Biochemist: The target is the bacterial large ribosomal subunit protein uL22.

Target sequence: MECKAILKHVRLSPKKIQRYLNMVRGADIEMAVAKLETKKTPAAIAIKKLINSAAAQGSGKLFVKTIFATPGPALKRMRPGPFGRANMYKRRSSHITVALSETEKKK

Starting minibinder sequence: HSEEEEELIALAEMIEDFSEGLEMLIELVEEGANDDETIELMAEDMADSIRDYARDSGISEEIAEEVVKYFIELFRERVRRILQ

Predicted starting complex, target first:
Amino acid sequence: MECKAILKHVRLSPKKIQRYLNMVRGADIEMAVAKLETKKTPAAIAIKKLINSAAAQGSGKLFVKTIFATPGPALKRMRPGPFGRANMYKRRSSHITVALSETEKKK
Amino acid sequence: HSEEEEELIALAEMIEDFSEGLEMLIELVEEGANDDETIELMAEDMADSIRDYARDSGISEEIAEEVVKYFIELFRERVRRILQ
């Protein structure tokens, strides 16, 4: 039995999100939640909520089988500069997908 | 600047972002996240993410689907080489 959930529009780049995901990949749900609780950031809270949402679809002891991020839409802002050029900067986002399993496997 | 130029700029940025995203998924596959179900989930989510990105960026659905095809084919090729 595999429980899956996705969280869209996390305001952090996929590369930065990956650091959180690496903390919990392969862990049982209780350990994963505990690790995320040490971070106190909005991203950690959101990922904890995502994992709990996936876990609610199943029963028994569950492990984070896979968890990964893909790029979400970027917010681009253009500001007129004093030299007549538009300045553009990009705020990145991520979509995070988790799948849980009853089998403890890391690979 | 023209509407066509704006779309080409957005397209280039999308391709850059998803090129980086693809490499992150490939790293996970290399590290062992490579069972069939996981690979299909990654492909599906990448395709959906490209579509969402394109919609928010003003890129046409036709171009978005070509980008989806490109990245999905590249992903599957890269995975095949790893598992070979």
């Amino acid at each position: 039995m595999e429980c899956k959930a996705i969280l869209k529009h996390v305001r952090l780049s996929p590369k930065k999100i990956q650091r959180y995901l690496n903390m919990v990949r392969g862990a049982d749900i209780e350990m994963a939640v505990a690790k995320l609780e040490t971070k106190k950031t909005p991203a950690a809270i959101a990922i904890k909520k995502l994992i709990n949402s996936a876990a609610a679809q199943g029963s028994g002891k569950l492990f984070v089988k896979t968890i990964f991020a893909t790029p979400g839409p970027a917010l681009k802002r253009m500001r007129p500069g004093p030299f007549g050029r538009a300045n553009m900067y990009k705020r990145r986002s991520s979509h995070i997908t988790v799948a849980l399993s009853e089998t403890e496997k890391k690979k | 600047h023209s509407e066509e130029e704006e779309e080409l700029i957005a397209l280039a940025e999308m391709i850059e972002d998803f090129s980086e995203g693809l490499e992150m998924l490939i790293e996970l596959v290399e590290e062992g996240a490579n069972d069939d179900e996981t690979i299909e989930l990654m492909a599906e989510d990448m395709a959906d993410s490209i579509r969402d990105y394109a919609r928010d960026s003003g890129i046409s659905e036709e171009i978005a689907e070509e980008v989806v095809k490109y990245f999905i084919e590249l992903f599957r090729e890269r995975v095949r080489r790893i598992l070979q």

Structural biologist: Every structure here is a prediction, and every verdict on binding is computed from those structures rather than measured.

Biochemist: With the starting design as the template, what does M24Q in the binder's first helix do?

Structural biologist: M24Q ranks worse, so the template stays. Methionine lies against P14, K15 and Q18 on a target helix. Glutamine keeps the P14 contact and hydrogen-bonds to Q18, but loses K15. The new bond apparently does not make up for methionine's nonpolar packing.

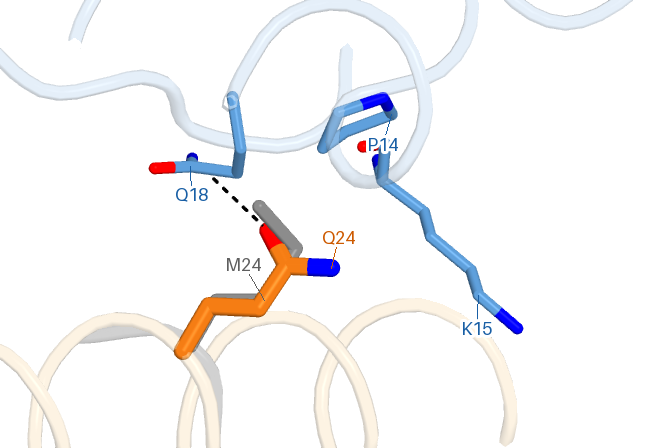
M24Q, with the old side chain in gray, the new one in orange and target residues P14, K15 and Q18 in blue. The close-ups each come from a single predicted structure, whose polar contacts are dashed; the text counts only contacts that most of the models share.

Biochemist: What about L28P, further along that helix?

Structural biologist: It underperforms the template in silico. Leucine only grazes target R25, I67 and F68, whereas proline rests against R25. Although new contacts form nearby, binder M24 loses target P14 and K15. Proline lacks a backbone amide hydrogen and may distort the helix.

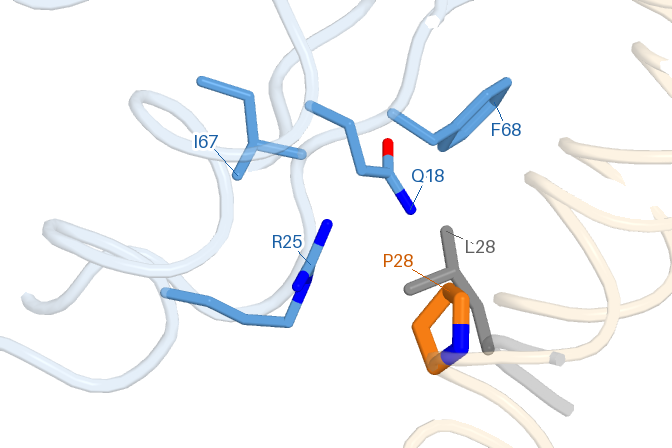
L28P beside target Q18, R25, I67 and F68.

Biochemist: How do Y53I and D56I fare together in the second helix?

Structural biologist: That variant scores far below the template. Binder Y53 originally covers G72 and P73 in a target loop, and binder D56 also meets that proline. The variant cannot be placed reliably on the target, and neither mutation can be blamed individually.

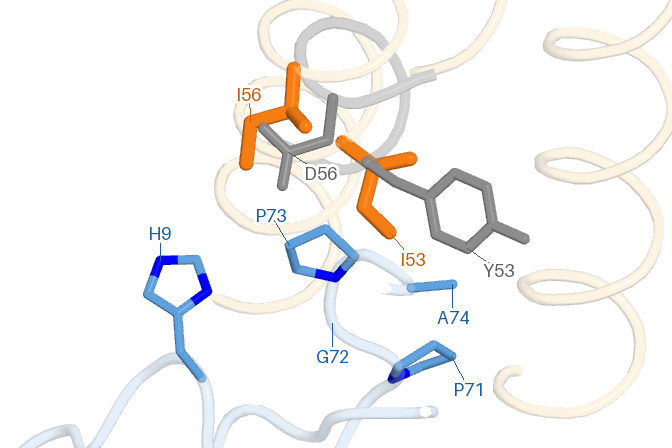
Y53I and D56I with target H9, P71, G72, P73 and A74.

Biochemist: And a tyrosine at binder position 28, L28Y?

Structural biologist: L28Y is expected to hurt greatly. Leucine sits at the fringe of target R25, I67 and F68, and with tyrosine no dependable arrangement of the complex emerges. Perhaps there is too little room for a large, rigid ring.

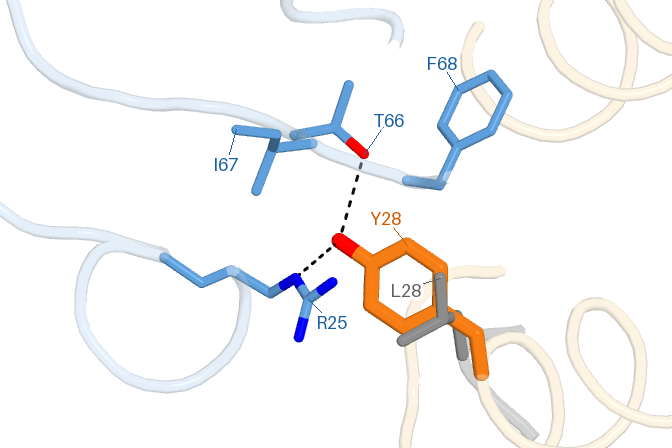
L28Y near target R25, T66, I67 and F68.

Biochemist: What happens with F18H in the first helix?

Structural biologist: It ranks far worse than the template. Phenylalanine lies against target P71, a favorable pairing of aromatic and proline rings. Histidine is smaller and more polar, which may explain why the binder's placement becomes uncertain.

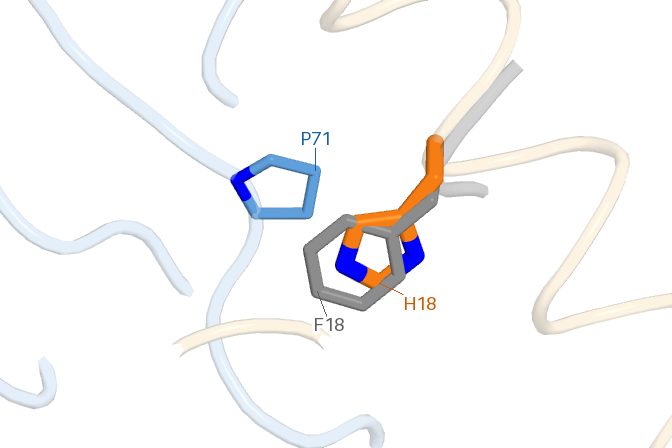
F18H next to target P71.

Biochemist: How does M24E compare with the template?

Structural biologist: M24E scores far below it. Methionine's packing against target P14, K15 and Q18 gives way to a complex too uncertain to interpret. Despite the nearby lysine, this patch seems to prefer a nonpolar side chain to a carboxylate.

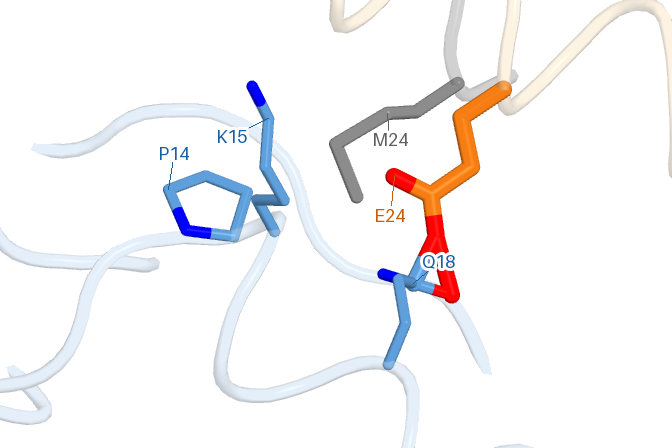
M24E with target P14, K15 and Q18.

Biochemist: What does F18I do?

Structural biologist: It underperforms the template by a wide margin in silico. Where phenylalanine has a defined seat on target P71, the isoleucine variant has no trustworthy position. Hydrophobicity alone appears insufficient, so the flat ring probably matters.

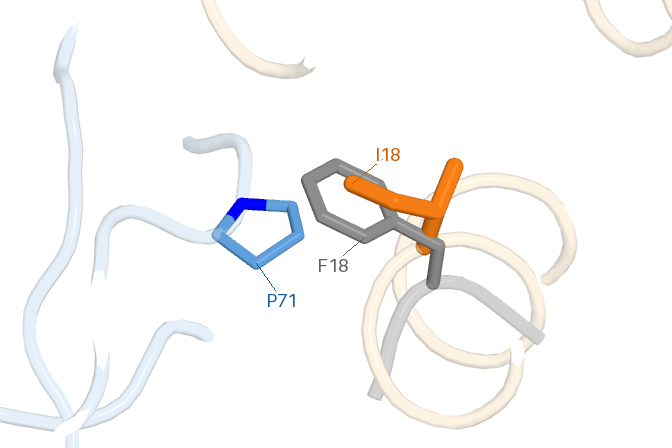
F18I beside target P71.

Biochemist: What about A33E, in the loop between the binder's first two helices?

Structural biologist: A33E ranks better and becomes the template. Alanine has no consistent partner, while glutamate reaches target R25 and forms salt bridges with target K105 and K107. A longer, acidic side chain plausibly lets the loop use this basic patch.

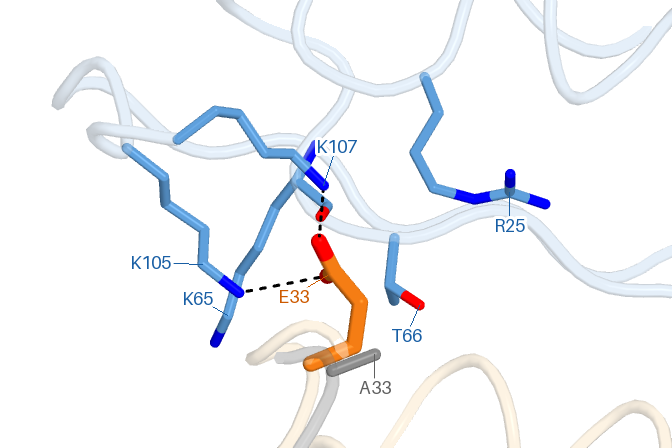
A33E among target R25, K65, T66, K105 and K107.

Biochemist: On that template, how does M24Q combined with Y53S do?

Structural biologist: The pair scores far below it. Glutamine stays on target P14 and trades packing against target Q18 for a hydrogen bond. Binder Y53 covers target G72 and P73 and here hydrogen-bonds to target K90, whereas serine scarcely reaches the loop. M24Q alone costs less on the starting design, suggesting that losing the tyrosine adds damage.

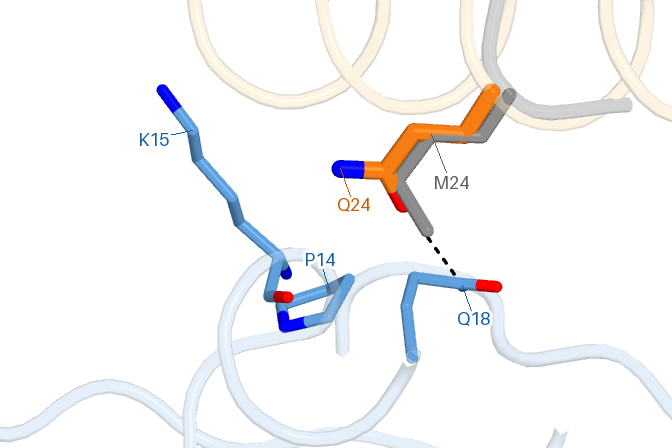
The M24Q mutation with target P14, K15 and Q18.

Biochemist: And M46L in the second helix?

Structural biologist: M46L outperforms the template in silico and is carried forward alongside A33E. Both side chains merely brush target T70, so the contacts do not explain the gain.

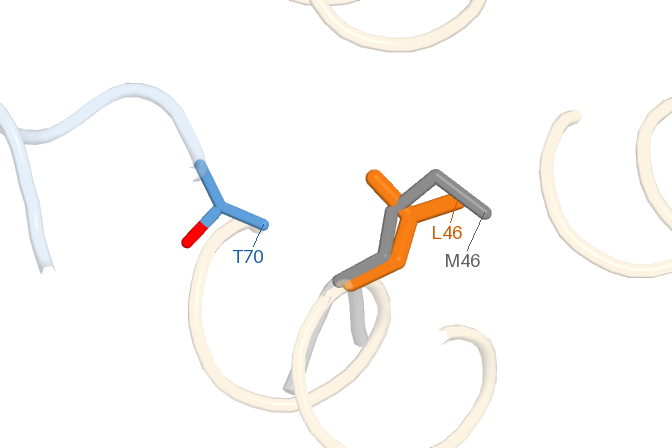
M46L near target T70.

Biochemist: What comes of F18M together with D56Q?

Structural biologist: That combination ranks worse and is dropped. Binder position 18 still meets target P71, and position 56 still meets target P73. Binder D52 exchanges its salt bridge with target K8 for a hydrogen bond to target H95. Losing the aromatic ring is a plausible cause, though this variant cannot separate the mutations.

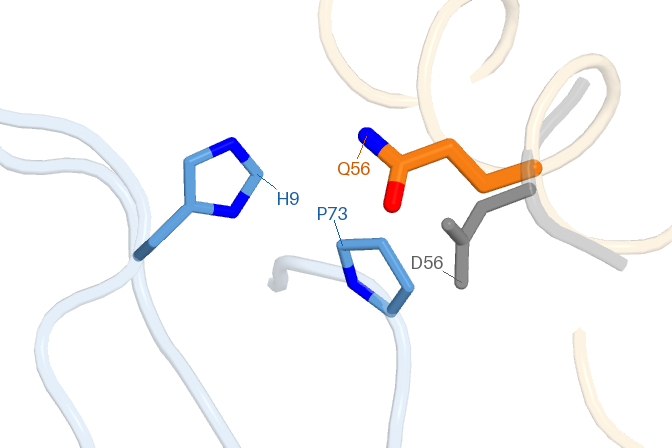
D56Q with target H9 and P73.

Biochemist: How about L41Y with Y53T, both in the second helix?

Structural biologist: Together they are expected to hurt severely. Binder L41 sits on F68 and T97 of the target's sheet, while tyrosine there contacts target K4, F68 and A99. Threonine at binder position 53 keeps target P73 but loses G72. Either added bulk on the sheet or thinner coverage of the loop could be responsible.

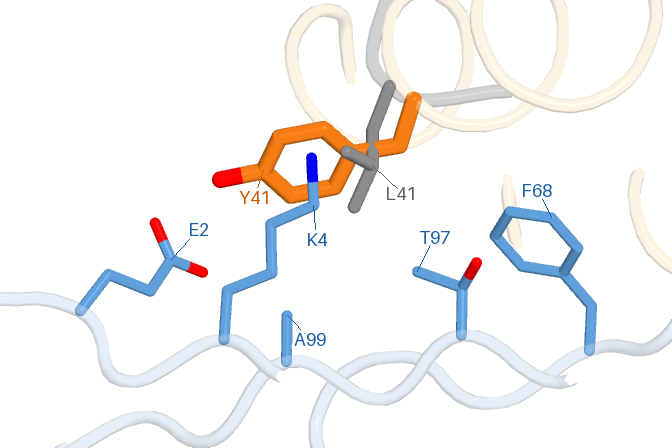
L41Y with target E2, K4, F68, T97 and A99.

Biochemist: What do E13V and G21D do in the first helix?

Structural biologist: This variant ranks far worse. In the template, binder E13 forms a salt bridge with target K76, and binder G21 lies just within reach of target P71. The variant yields no reliable complex. Valine cannot make that bridge, and aspartate may crowd the proline with a charge, but their shares are unknown.

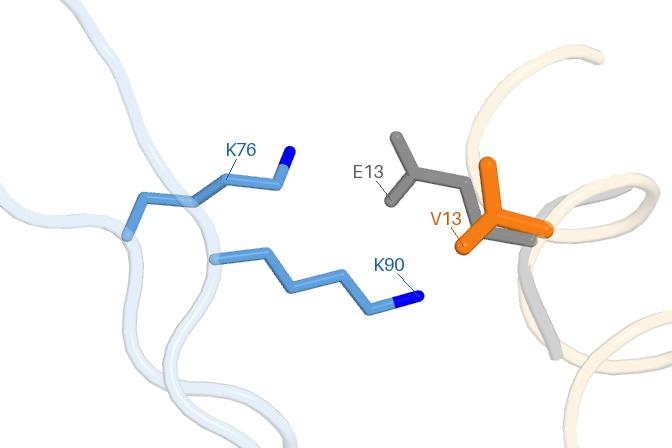
E13V with target K76 and K90, the variant overlaid on the template's pose.

Biochemist: And F18M by itself?

Structural biologist: It scores far below the template. Methionine still touches target P71, and contacts appear elsewhere, including a salt bridge from binder D48 to target K8. A flexible chain seems a poor substitute for the ring. Since the loss is smaller with D56Q present, that mutation may partly compensate.

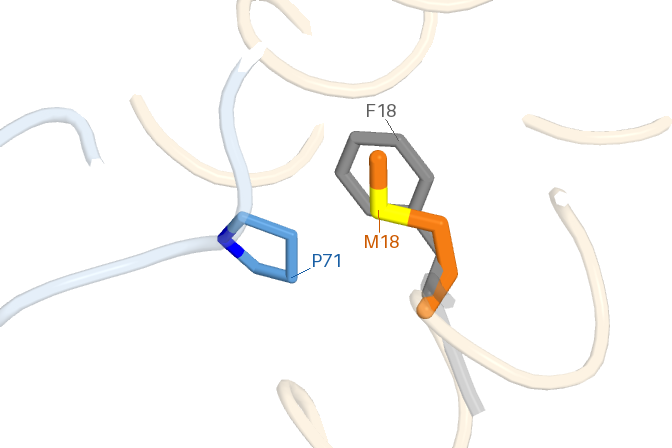
F18M next to target P71.

Biochemist: What is the result of D45A with D56A in the second helix?

Structural biologist: The pair scores above the template, and both mutations are kept. Alanine at binder position 45 stays on target F68 but gives up aspartate's packing and hydrogen bond with target T97. Binder A56 retains target P73. Elsewhere, binder E37 gains a salt bridge with target K4, and binder D52 switches from target K8 to H95. Removing charges from nonpolar surfaces may help, as may alanine's preference for helices, but neither mutation is isolated.

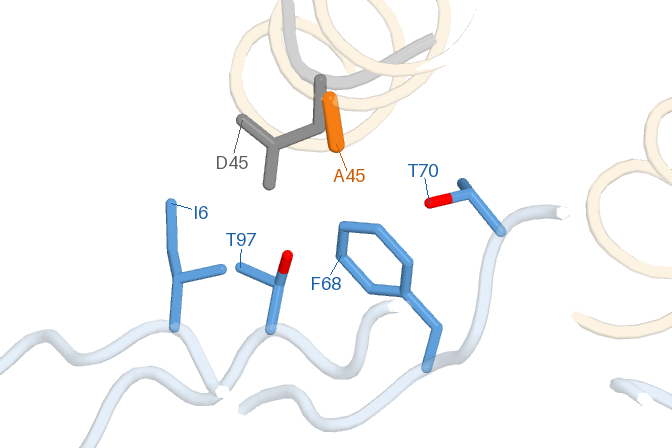
D45A with target I6, F68, T70 and T97.

Biochemist: What about M42I in the same helix?

Structural biologist: M42I ranks about level with the template and is not adopted. Isoleucine rests on target F68 as methionine does. Binder L28 loses its contact with target R25, at no evident cost.

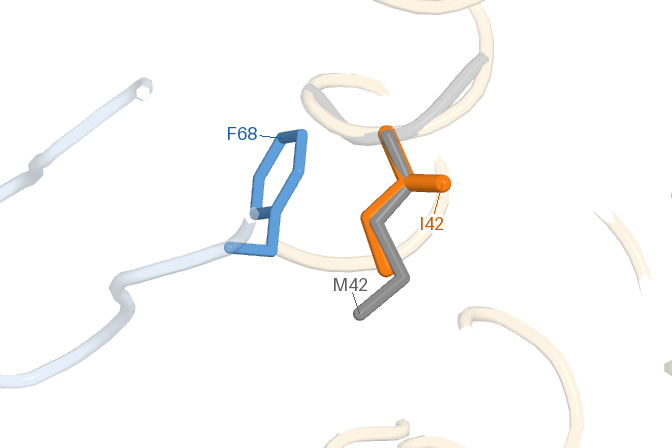
M42I beside target F68.

Biochemist: How does S49Y, also in that helix, fare?

Structural biologist: It underperforms heavily in silico. Serine hydrogen-bonds to target T70, while tyrosine lies across target T70 and P71. Binder D52 regains target K8, but binder D17, F18 and M24 lose their respective contacts with target K90, P71 and K15. The bulky ring probably displaces the first helix.

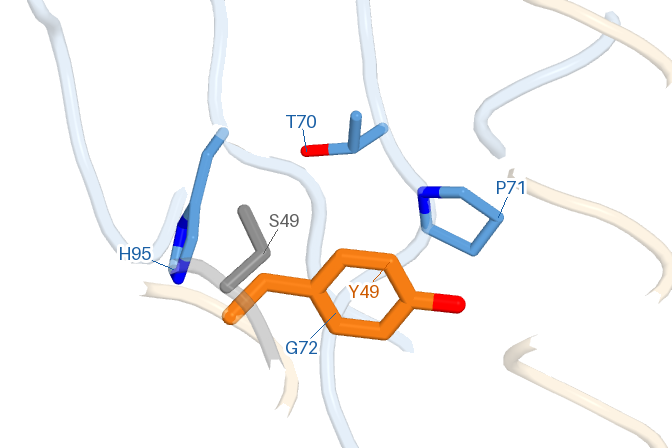
S49Y with target T70, P71, G72 and H95.

Biochemist: And M42L?

Structural biologist: It scores about the same, leaving the template unchanged. Leucine preserves the contact with target F68, which binder L28 now also meets, while binder E37 loses its bridge to target K4 and binder T38 its packing on target T66. Position 42 appears to tolerate several hydrophobic shapes.

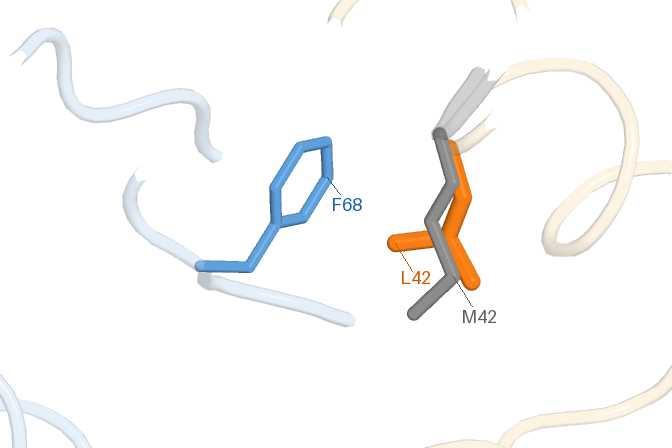
M42L next to target F68.

Biochemist: Which design is best overall?

Structural biologist: The one carrying A33E, D45A, M46L and D56A. It ranks far better than the start, and its interface is predicted with confidence.

Final sequence: HSEEEEELIALAEMIEDFSEGLEMLIELVEEGENDDETIELMAEALADSIRDYARASGISEEIAEEVVKYFIELFRERVRRILQ

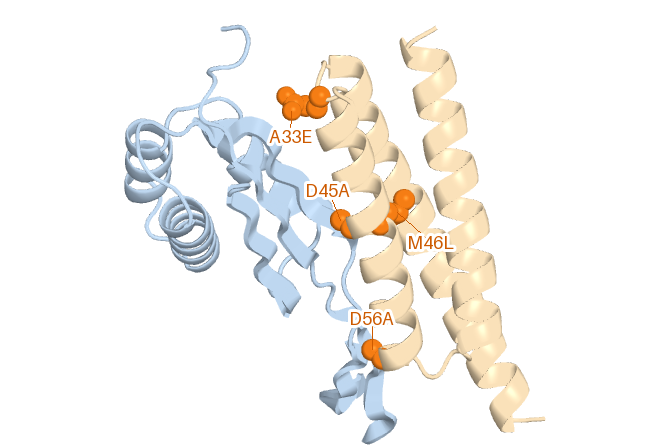
The final complex, with the target in pale blue, the binder in pale orange and side chains that differ from the start as orange spheres.

Biochemist: So what does this target want from a binder?

Structural biologist: The predictions favor a nonpolar center with acidic edges. Phenylalanine at binder position 18, against target P71, ranks better than histidine, isoleucine or methionine. Binder M24 suits target P14, K15 and Q18 better than the polar replacements tried. Binder Y53 over target G72 and P73 also looks important, although it is only ever changed alongside another residue. Binder L25, L41, M42 and A45 surround target F68, with some freedom of shape at position 42. Alanines at binder positions 45 and 56 are favored as a pair over aspartates, and leucine is favored at 46.

Around that center, the modelled salt bridges join binder E13 to target K76, binder D17 to target K90 and R92, binder E33 to target K105, and binder D35 and E37 to target K65, with E37 also reaching target K4.

On the binder, the predictions argue against proline or tyrosine at position 28, against giving up the rings at 18 and 53, and against a bulky replacement for S49, whose small side chain hydrogen-bonds to target T70.